# Shaping a minibinder for a COQ10 START domain protein

A glutamate sits on a strand of this target, with arginines and a histidine for neighbors and a patch of valine and methionine nearby. It belongs to a coenzyme Q-binding protein COQ10 START domain-containing protein from Nitrososphaerota, paired here with a 67-residue minibinder.

Target sequence: MPQFSFEKTSTASRDAVYRVFSDYENYQRTSPEFFPSIRIRSVRNNVAVVEEHMNLGDEEFVIMAKHVTDEPVLHDVYVIGGDAKGSHIQEQFIETPEGTKILVDVDLKLKGKMKLGGMFSKNRYQENYEEILDNFIKIAEN

Starting binder: MSEKDKKSEFEELIEILGEFQEEFPKPSKEYLKKHPIILNGVPVLDPEDYDKFFNKHFEAFLKRRAQ

Backbone model:
């Protein structure tokens, strides 16, 4: 089961970075190559249930995800159904003199053939997810 | 309705949607190719068509679950 953590930095303010990273309802509009479909299924307070089609490299994940926000400091994503059910992503946003630091912790739960592939190529999942977040950083900096 | 009952209903909906996603068939590649819209040069799913597909299957799922 791939477990990985990494950090990113941006010259944009924490509020600006957080707004882009946590803007799940607009992921399809702003990043359609990574999110062919985003549909909000339910929202209560700071918790949203979102159906997502997400491209990680050449693999498409179709998931029901629970997004939990604590603006501007935390964004959690829990995969509650579909591909990678049981996975968790946490994004922590830290103000710095140069802008923002983003700490990302991923616990990826894979099934079937994906589970075996993950054992041999977990670097690929991290690299592909980092590509998405690098795109978000570019958006936040413009 | 109390705040406890509203929270419990939302938590139940979360569980139901998670269960549904385990059973919800992924749209076929053929279906996806027939119903794209273009967003910034990228083909994506038409939200209205996809919601019709989703709602049909979700309603059927809820009926099966209630049996």
């Amino acid at each position: 089961m791939p477990q990985f953590s990494f950090e990113k930095t941006s010259t944009a303010s924490r509020d600006a970075v957080y707004r882009v990273f946590s803007d799940y309802e607009n992921y399809q509009r702003t990043s359609p190559e990574f999110f062919p479909s985003i549909r909000i299924r339910s929202v209560r307070n700071n918790v949203a249930v979102v159906e997502e089609h997400m491209n990680l490299g050449d693999e498409e994940f179709v998931i029901m995800a629970k997004h939990v926000t604590d603006e501007p400091v935390l964004h959690d994503v829990y995969v509650i159904g579909g591909d990678a059910k049981g996975s968790h992503i946490q994004e922590q946003f830290i103000e710095t003199p140069e802008g923002t630091k983003i700490l990302v912790d991923v616990d990826l739960k894979l099934k079937g053939k994906m589970k075996l592939g993950g054992m041999f190529s977990k670097n690929r999942y991290q690299e592909n997810y980092e590509e998405i977040l690098d795109n978000f950083i570019k958006i936040a900096e413009n | 309705m109390s705040e406890k009952d509203k929270k419990s209903e939302f938590e139940e909906l979360i569980e139901i949607l998670g269960e549904f996603q385990e059973e919800f068939p992924k749209p076929s590649k053929e279906y996806l190719k027939k119903h794209p819209i273009i967003l910034n040069g990228v083909p994506v799913l038409d939200p209205e068509d996809y919601d019709k597909f989703f709602n049909k299957h979700f309603e059927a799922f809820l009926k099966r679950r209630a049996q």

All structures and binding outcomes here are model predictions, and experiments might disagree. Each variant changed the incumbent, the best binder so far, and was compared with it.

## 1. E22W

The binder's E22, in helix 1, packed against target G81 and K85, hydrogen-bonded to the G82 backbone and formed a salt bridge with K111. With tryptophan there, predicted binding weakened. W22 made no lasting contact, probably because it could not replace the acid's polar interactions.

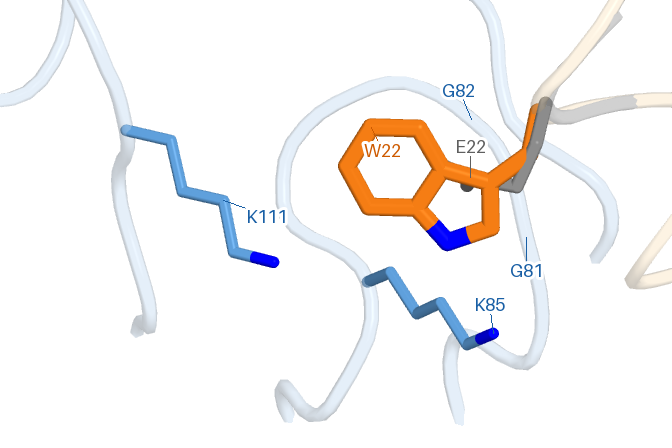
E22W near target G81, G82, K85 and K111, with the old side chain gray, the new one orange and target residues blue. Dashes in these pictures mark polar contacts in a single prediction; a bond that most other predictions lack is treated as absent in the text.

## 2. L45S

The binder's loop residue L45 made a backbone hydrogen bond with target P36 and rested against S37 and H53. With serine, the binder was predicted to bind far worse. No reliable pose emerged. Serine keeps the backbone groups, so the missing hydrophobic bulk likely mattered.

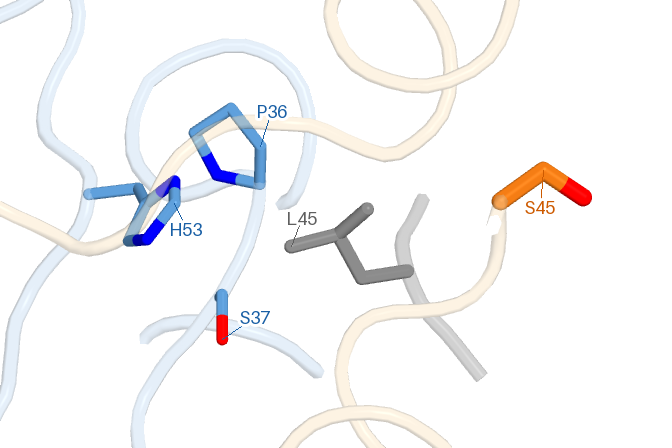
L45S overlaid on the earlier pose, beside target P36, S37 and H53.

## 3. F10K and F54A

The binder's F10, in helix 1, lay against target S42, V43, R44 and V47, while F54, in helix 2, covered target R41 and E51. Replacing both sharply lowered predicted affinity. The binder found no convincing placement, and losing either ring could have been responsible.

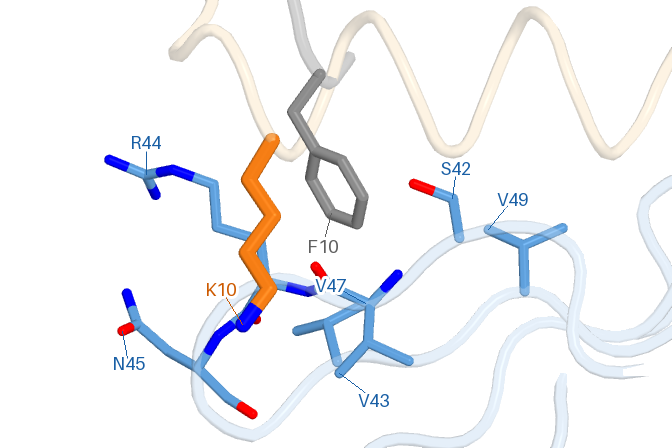
F10K overlaid on the earlier pose, among target S42, V43, R44, N45, V47 and V49.

## 4. N40G and V42H

The binder's loop residue N40 grazed target R29, and V42, in strand 2, packed against target P32 and E33. Predicted binding improved, making this variant the incumbent. H42 kept valine's partners, while G40 had none. Glycine may have eased the turn, or histidine suited the partly polar surface.

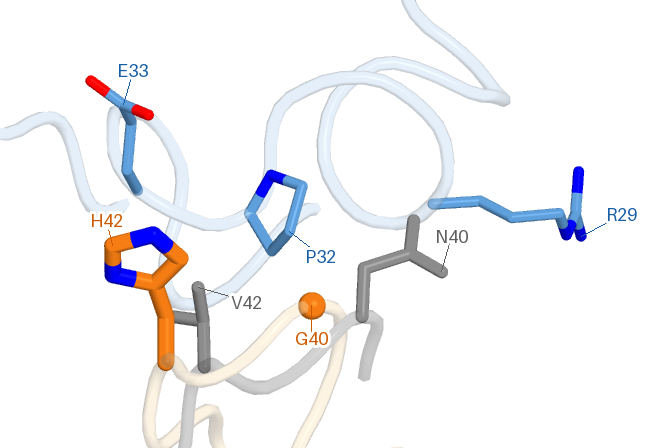
V42H and N40G near target R29, P32 and E33.

## 5. S8D and E9A

Neither S8 nor E9, at the start of the binder's helix 1, held the target. The variant was expected to bind about equally well, so the incumbent stayed. The new residues also made no steady contact, and the binder's E3 lost its salt bridge with target R44 at little apparent cost.

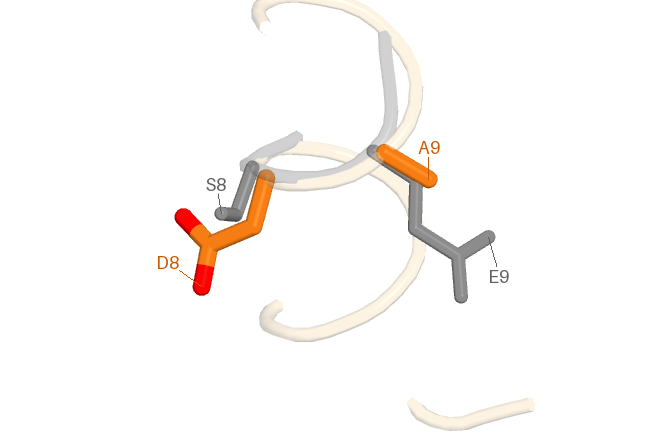
S8D and E9A, with no target residue close enough to draw.

## 6. Q21R and F24Q

In the binder's helix 1, Q21 nestled against target I63, M64, G81 and G82, and F24 brushed target E51. The pair lowered predicted affinity. R21 gained a salt bridge with E51 but left G82, Q24 lost touch, and the binder's H42 came off target P32 and E33. Those losses may have outweighed the gains.

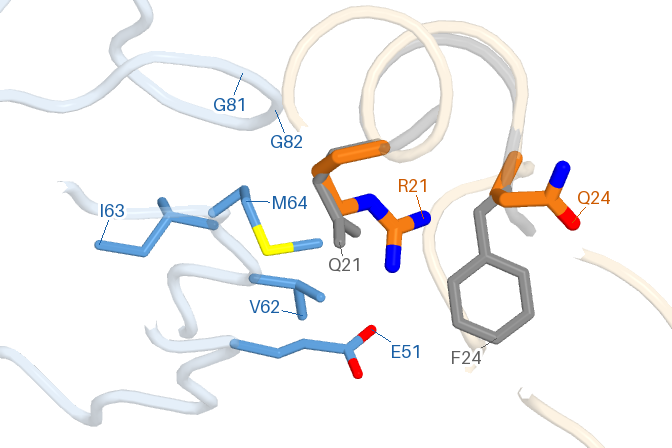
Q21R and F24Q with target E51, V62, I63, M64, G81 and G82.

## 7. F10Y and L39I

The binder's F10 covered target S42, V43, R44 and V47, and L39, in strand 1, touched target P32. Modelled binding weakened. Y10 hydrogen-bonded to S42 and the R44 and V47 backbones but left V43, while I39 added target R29. Burying a hydroxyl may have cost more than it returned, though isoleucine could also be responsible.

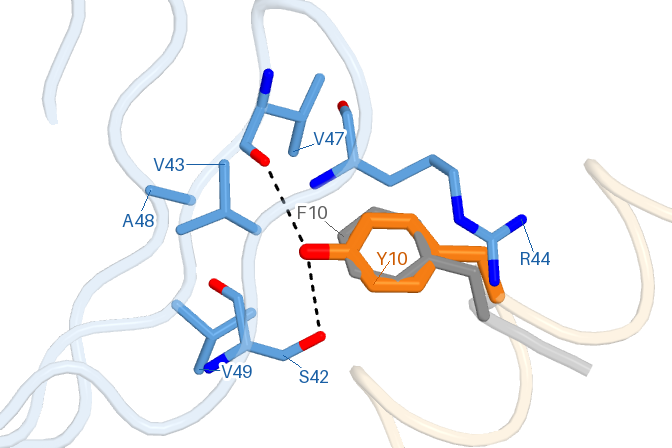
F10Y among target S42, V43, R44, V47, A48 and V49.

## 8. S8D and K26E

The binder's S8 had no steady partner, while K26, in helix 1, lay on target V62 and paired with D83. This variant was predicted to bind better and became the incumbent. D8 stayed free, and E26 kept V62 without the salt bridge. The binder's K29 now reached target E60, and its L32 reached target P36 and H53. S8D had done little alongside E9A, which points to K26E without isolating it.

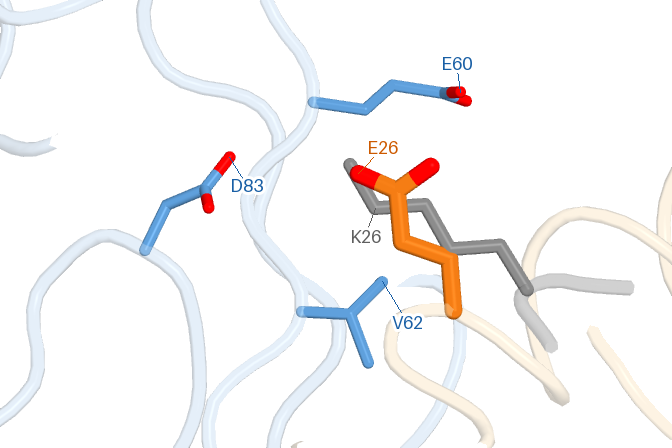
K26E near target E60, V62 and D83.

## 9. F10Q and F54D

The binder's F10 still occupied the patch around target V47, and F54 lay across target R41, E51 and M64. These polar replacements cut predicted affinity steeply. As in variant 3, no dependable pose remained, suggesting that at least one ring supplied essential packing.

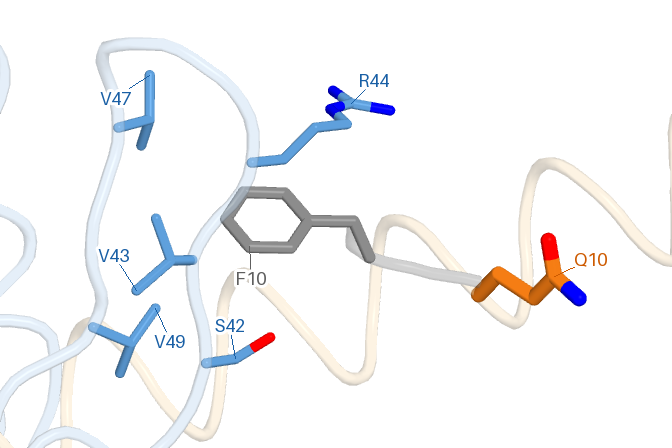
F10Q overlaid on the earlier pose, with target S42, V43, R44, V47 and V49.

## 10. E26F and P43Y

The binder's E26 rested on target V62, and P43, in strand 2, skimmed target P36. Computed binding was much weaker. F26 added target E51 and Y43 still only skimmed P36, but the binder's L32, V44 and L45 lost contacts with target P36, P32 and Q28, respectively. Either ring may have disturbed that edge of the interface.

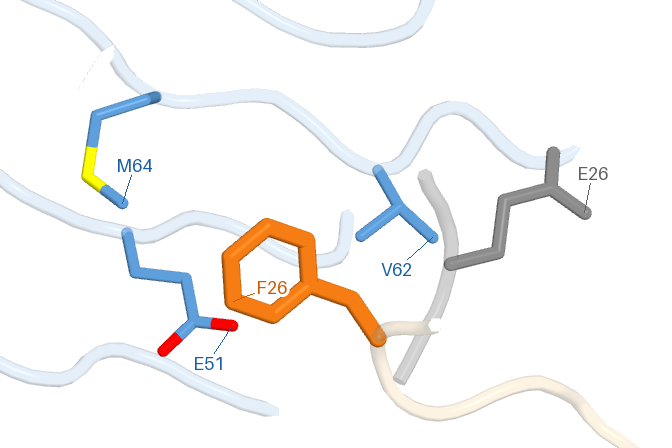
E26F beside target E51, V62 and M64.

## 11. D5S

D5, in the binder's opening loop, had no regular target contact. With serine, the binder was predicted to bind better, and it became the incumbent. S5 was equally detached, and the binder's L17 lost contact with target R41. The contacts do not explain the gain.

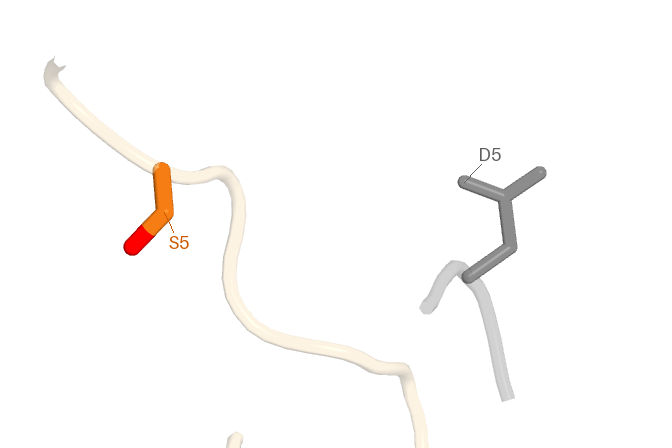
D5S with the old binder overlaid on the new pose and no target residue close enough to draw.

## 12. Y50F

The binder's Y50, in helix 2, packed against target R39 and E51 and hydrogen-bonded to E51. Removing its hydroxyl greatly lowered predicted affinity. F50 kept only the E51 packing, and the binder's Q21 lost its bond to the target's I63 backbone. The hydroxyl probably helped hold the ring, and the surrounding interface, in position.

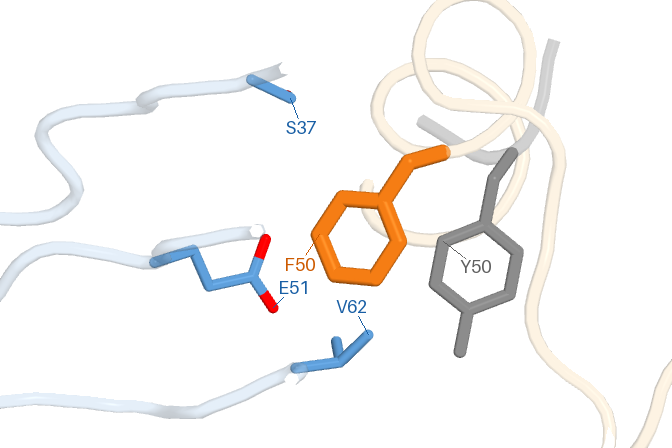
Y50F near target S37, E51 and V62, with the old binder overlaid on the new pose.

## 13. E22L and F24S

The binder's E22 engaged the target's G82 backbone and K111, while F24 brushed target E51. Predicted binding weakened severely. No credible pose was found. Losing the acid was a plausible cause, but F24 might also have supported the binder's fold.

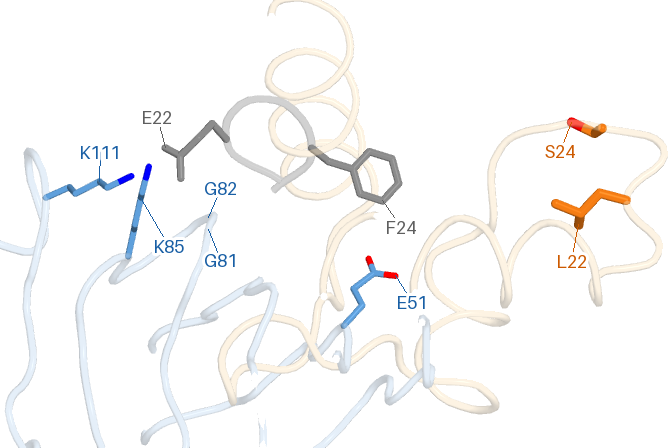
E22L and F24S overlaid on the earlier pose, with target E51, G81, G82, K85 and K111.

## 14. E22K and L45I

The binder's E22 paired with target K111, and L45 made backbone hydrogen bonds to target Q28 and P36 while touching S37. The variant was expected to bind far worse. Its placement was uncertain. Lysine could have repelled K111, or isoleucine's branching could have strained the loop.

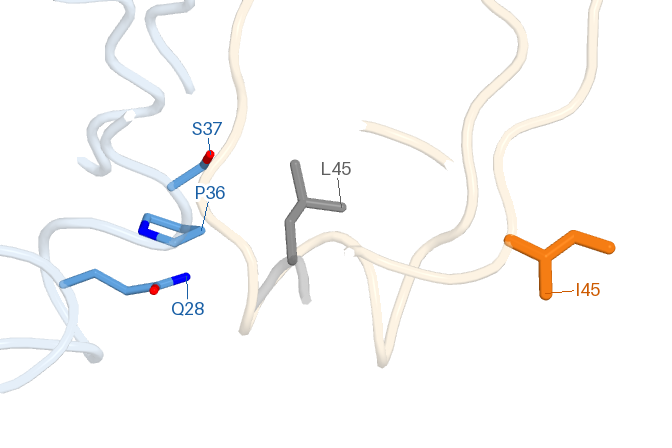
L45I overlaid on the earlier pose, beside target Q28, P36 and S37.

## 15. E11K

E11, in the binder's helix 1, only grazed target R44. Reversing its charge lowered predicted affinity sharply. No trustworthy pose remained. So light a contact hardly explains this, though repulsion from R44 may have contributed.

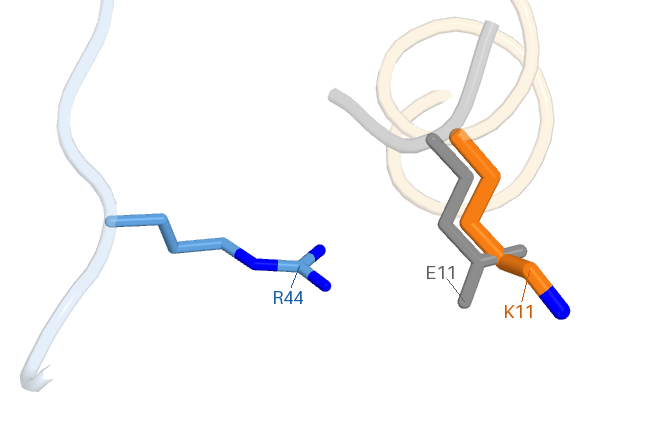
E11K overlaid on the earlier pose, next to target R44.

## 16. E22L

This change isolated the binder's E22, partner of target G82 and K111. Modelled binding was much weaker. The pose shifted, L22 scarcely reached target G82 and K85, and the binder's Q21 lost its bond to target I63. As with tryptophan, the missing carboxylate was the likely cause.

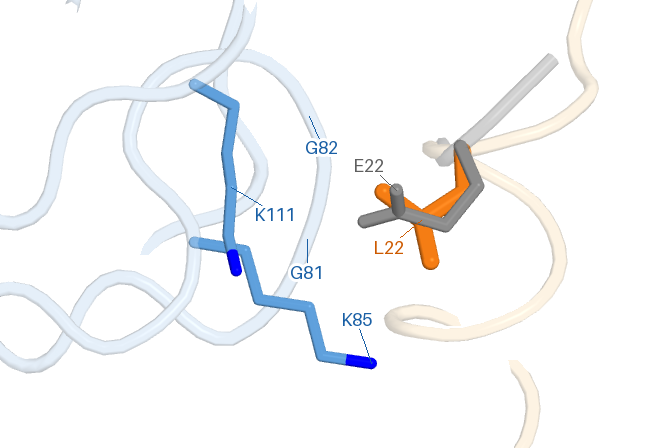
E22L near target G81, G82, K85 and K111.

## 17. D51F

The binder's D51, in helix 2, formed salt bridges with target R39 and R41. With phenylalanine, the binder was predicted to bind far worse. It had no well-defined pose, presumably because a neutral ring could not balance the arginines' charge.

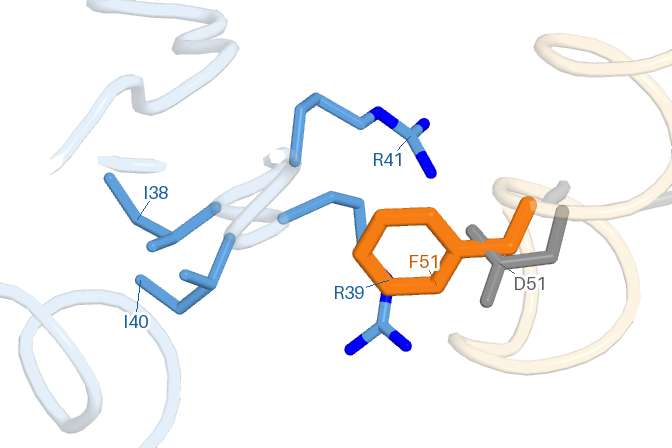
D51F overlaid on the earlier pose, with target I38, R39, I40 and R41.

## 18. I14M and G18L

In the binder's helix 1, I14 packed against target V49, and G18 lay just within reach of target I80 and G81. The pair greatly reduced predicted affinity. No convincing complex emerged. Leucine may have crowded the space glycine left, though methionine's share is unknown.

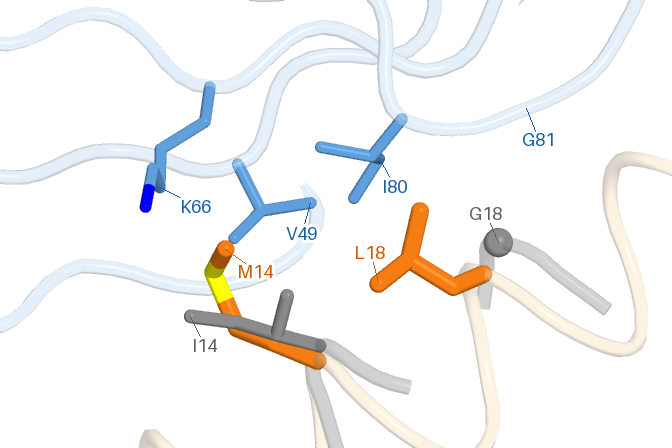
I14M and G18L overlaid on the earlier pose, with target V49, K66, I80 and G81.

## 19. P43I and Y50K

The binder's P43 skimmed target P36, and Y50 lay on target R39 and E51, hydrogen-bonding to the latter. Predicted binding weakened greatly. I43 stayed peripheral, while K50 kept that packing, formed a salt bridge with E51 and hydrogen-bonded to target H53. However, the binder's Q21 lost its I63 bond and P25 left target V62 and G82. Lysine may not replace a rigid ring, or the proline may have mattered.

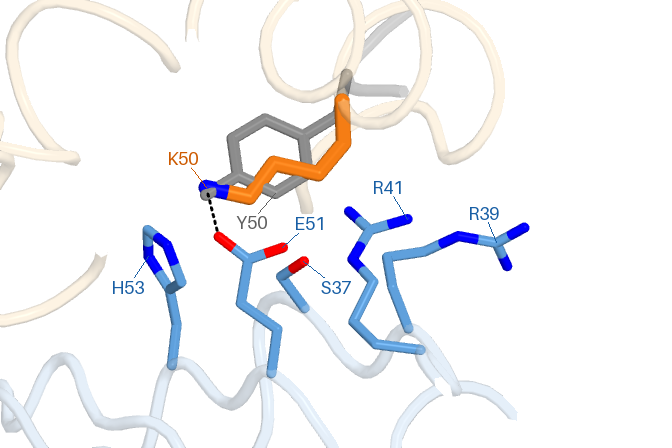
Y50K among target S37, R39, R41, E51 and H53.

## What this target wants

The best design was variant 11, carrying D5S, S8D, K26E, N40G and V42H. It was predicted to bind far better than the start, with a confidently modelled interface.

Final binder: MSEKSKKDEFEELIEILGEFQEEFPEPSKEYLKKHPIILGGHPVLDPEDYDKFFNKHFEAFLKRRAQ

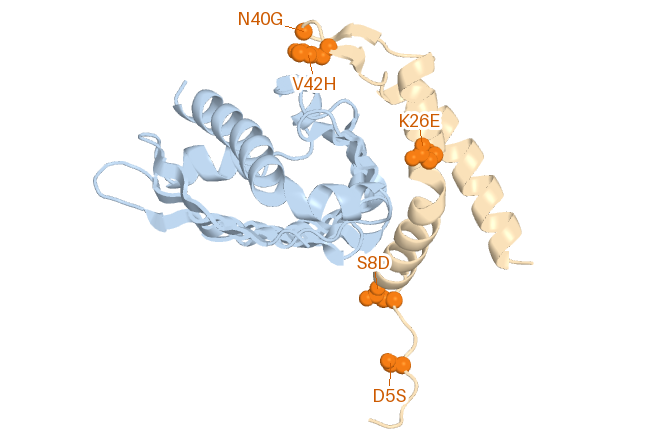
The final complex, with the target pale blue, the binder pale orange and side chains that differ from the start as orange spheres.

The predictions favor acids on the binder at 22, facing target G82 and K111, and at 51, facing target R39 and R41. They favor tyrosine at 50 for target E51, and leucine at 45, where the backbone bonds to target Q28 and P36. These positions have the clearest support, from single changes.

Paired changes more tentatively favor phenylalanine at binder positions 10 and 54, against the target's V47 patch and R41, and glutamine at 21, against the target's I63 backbone. The binder's I14 and L17 supply hydrophobic packing on target V49.

The predictions argue against lysine at binder position 11 and, less certainly, against bulk at 18 or replacing P43. They also caution against chasing new polar contacts at the expense of the existing fit: the gains came at the margins, with the central side chains left intact.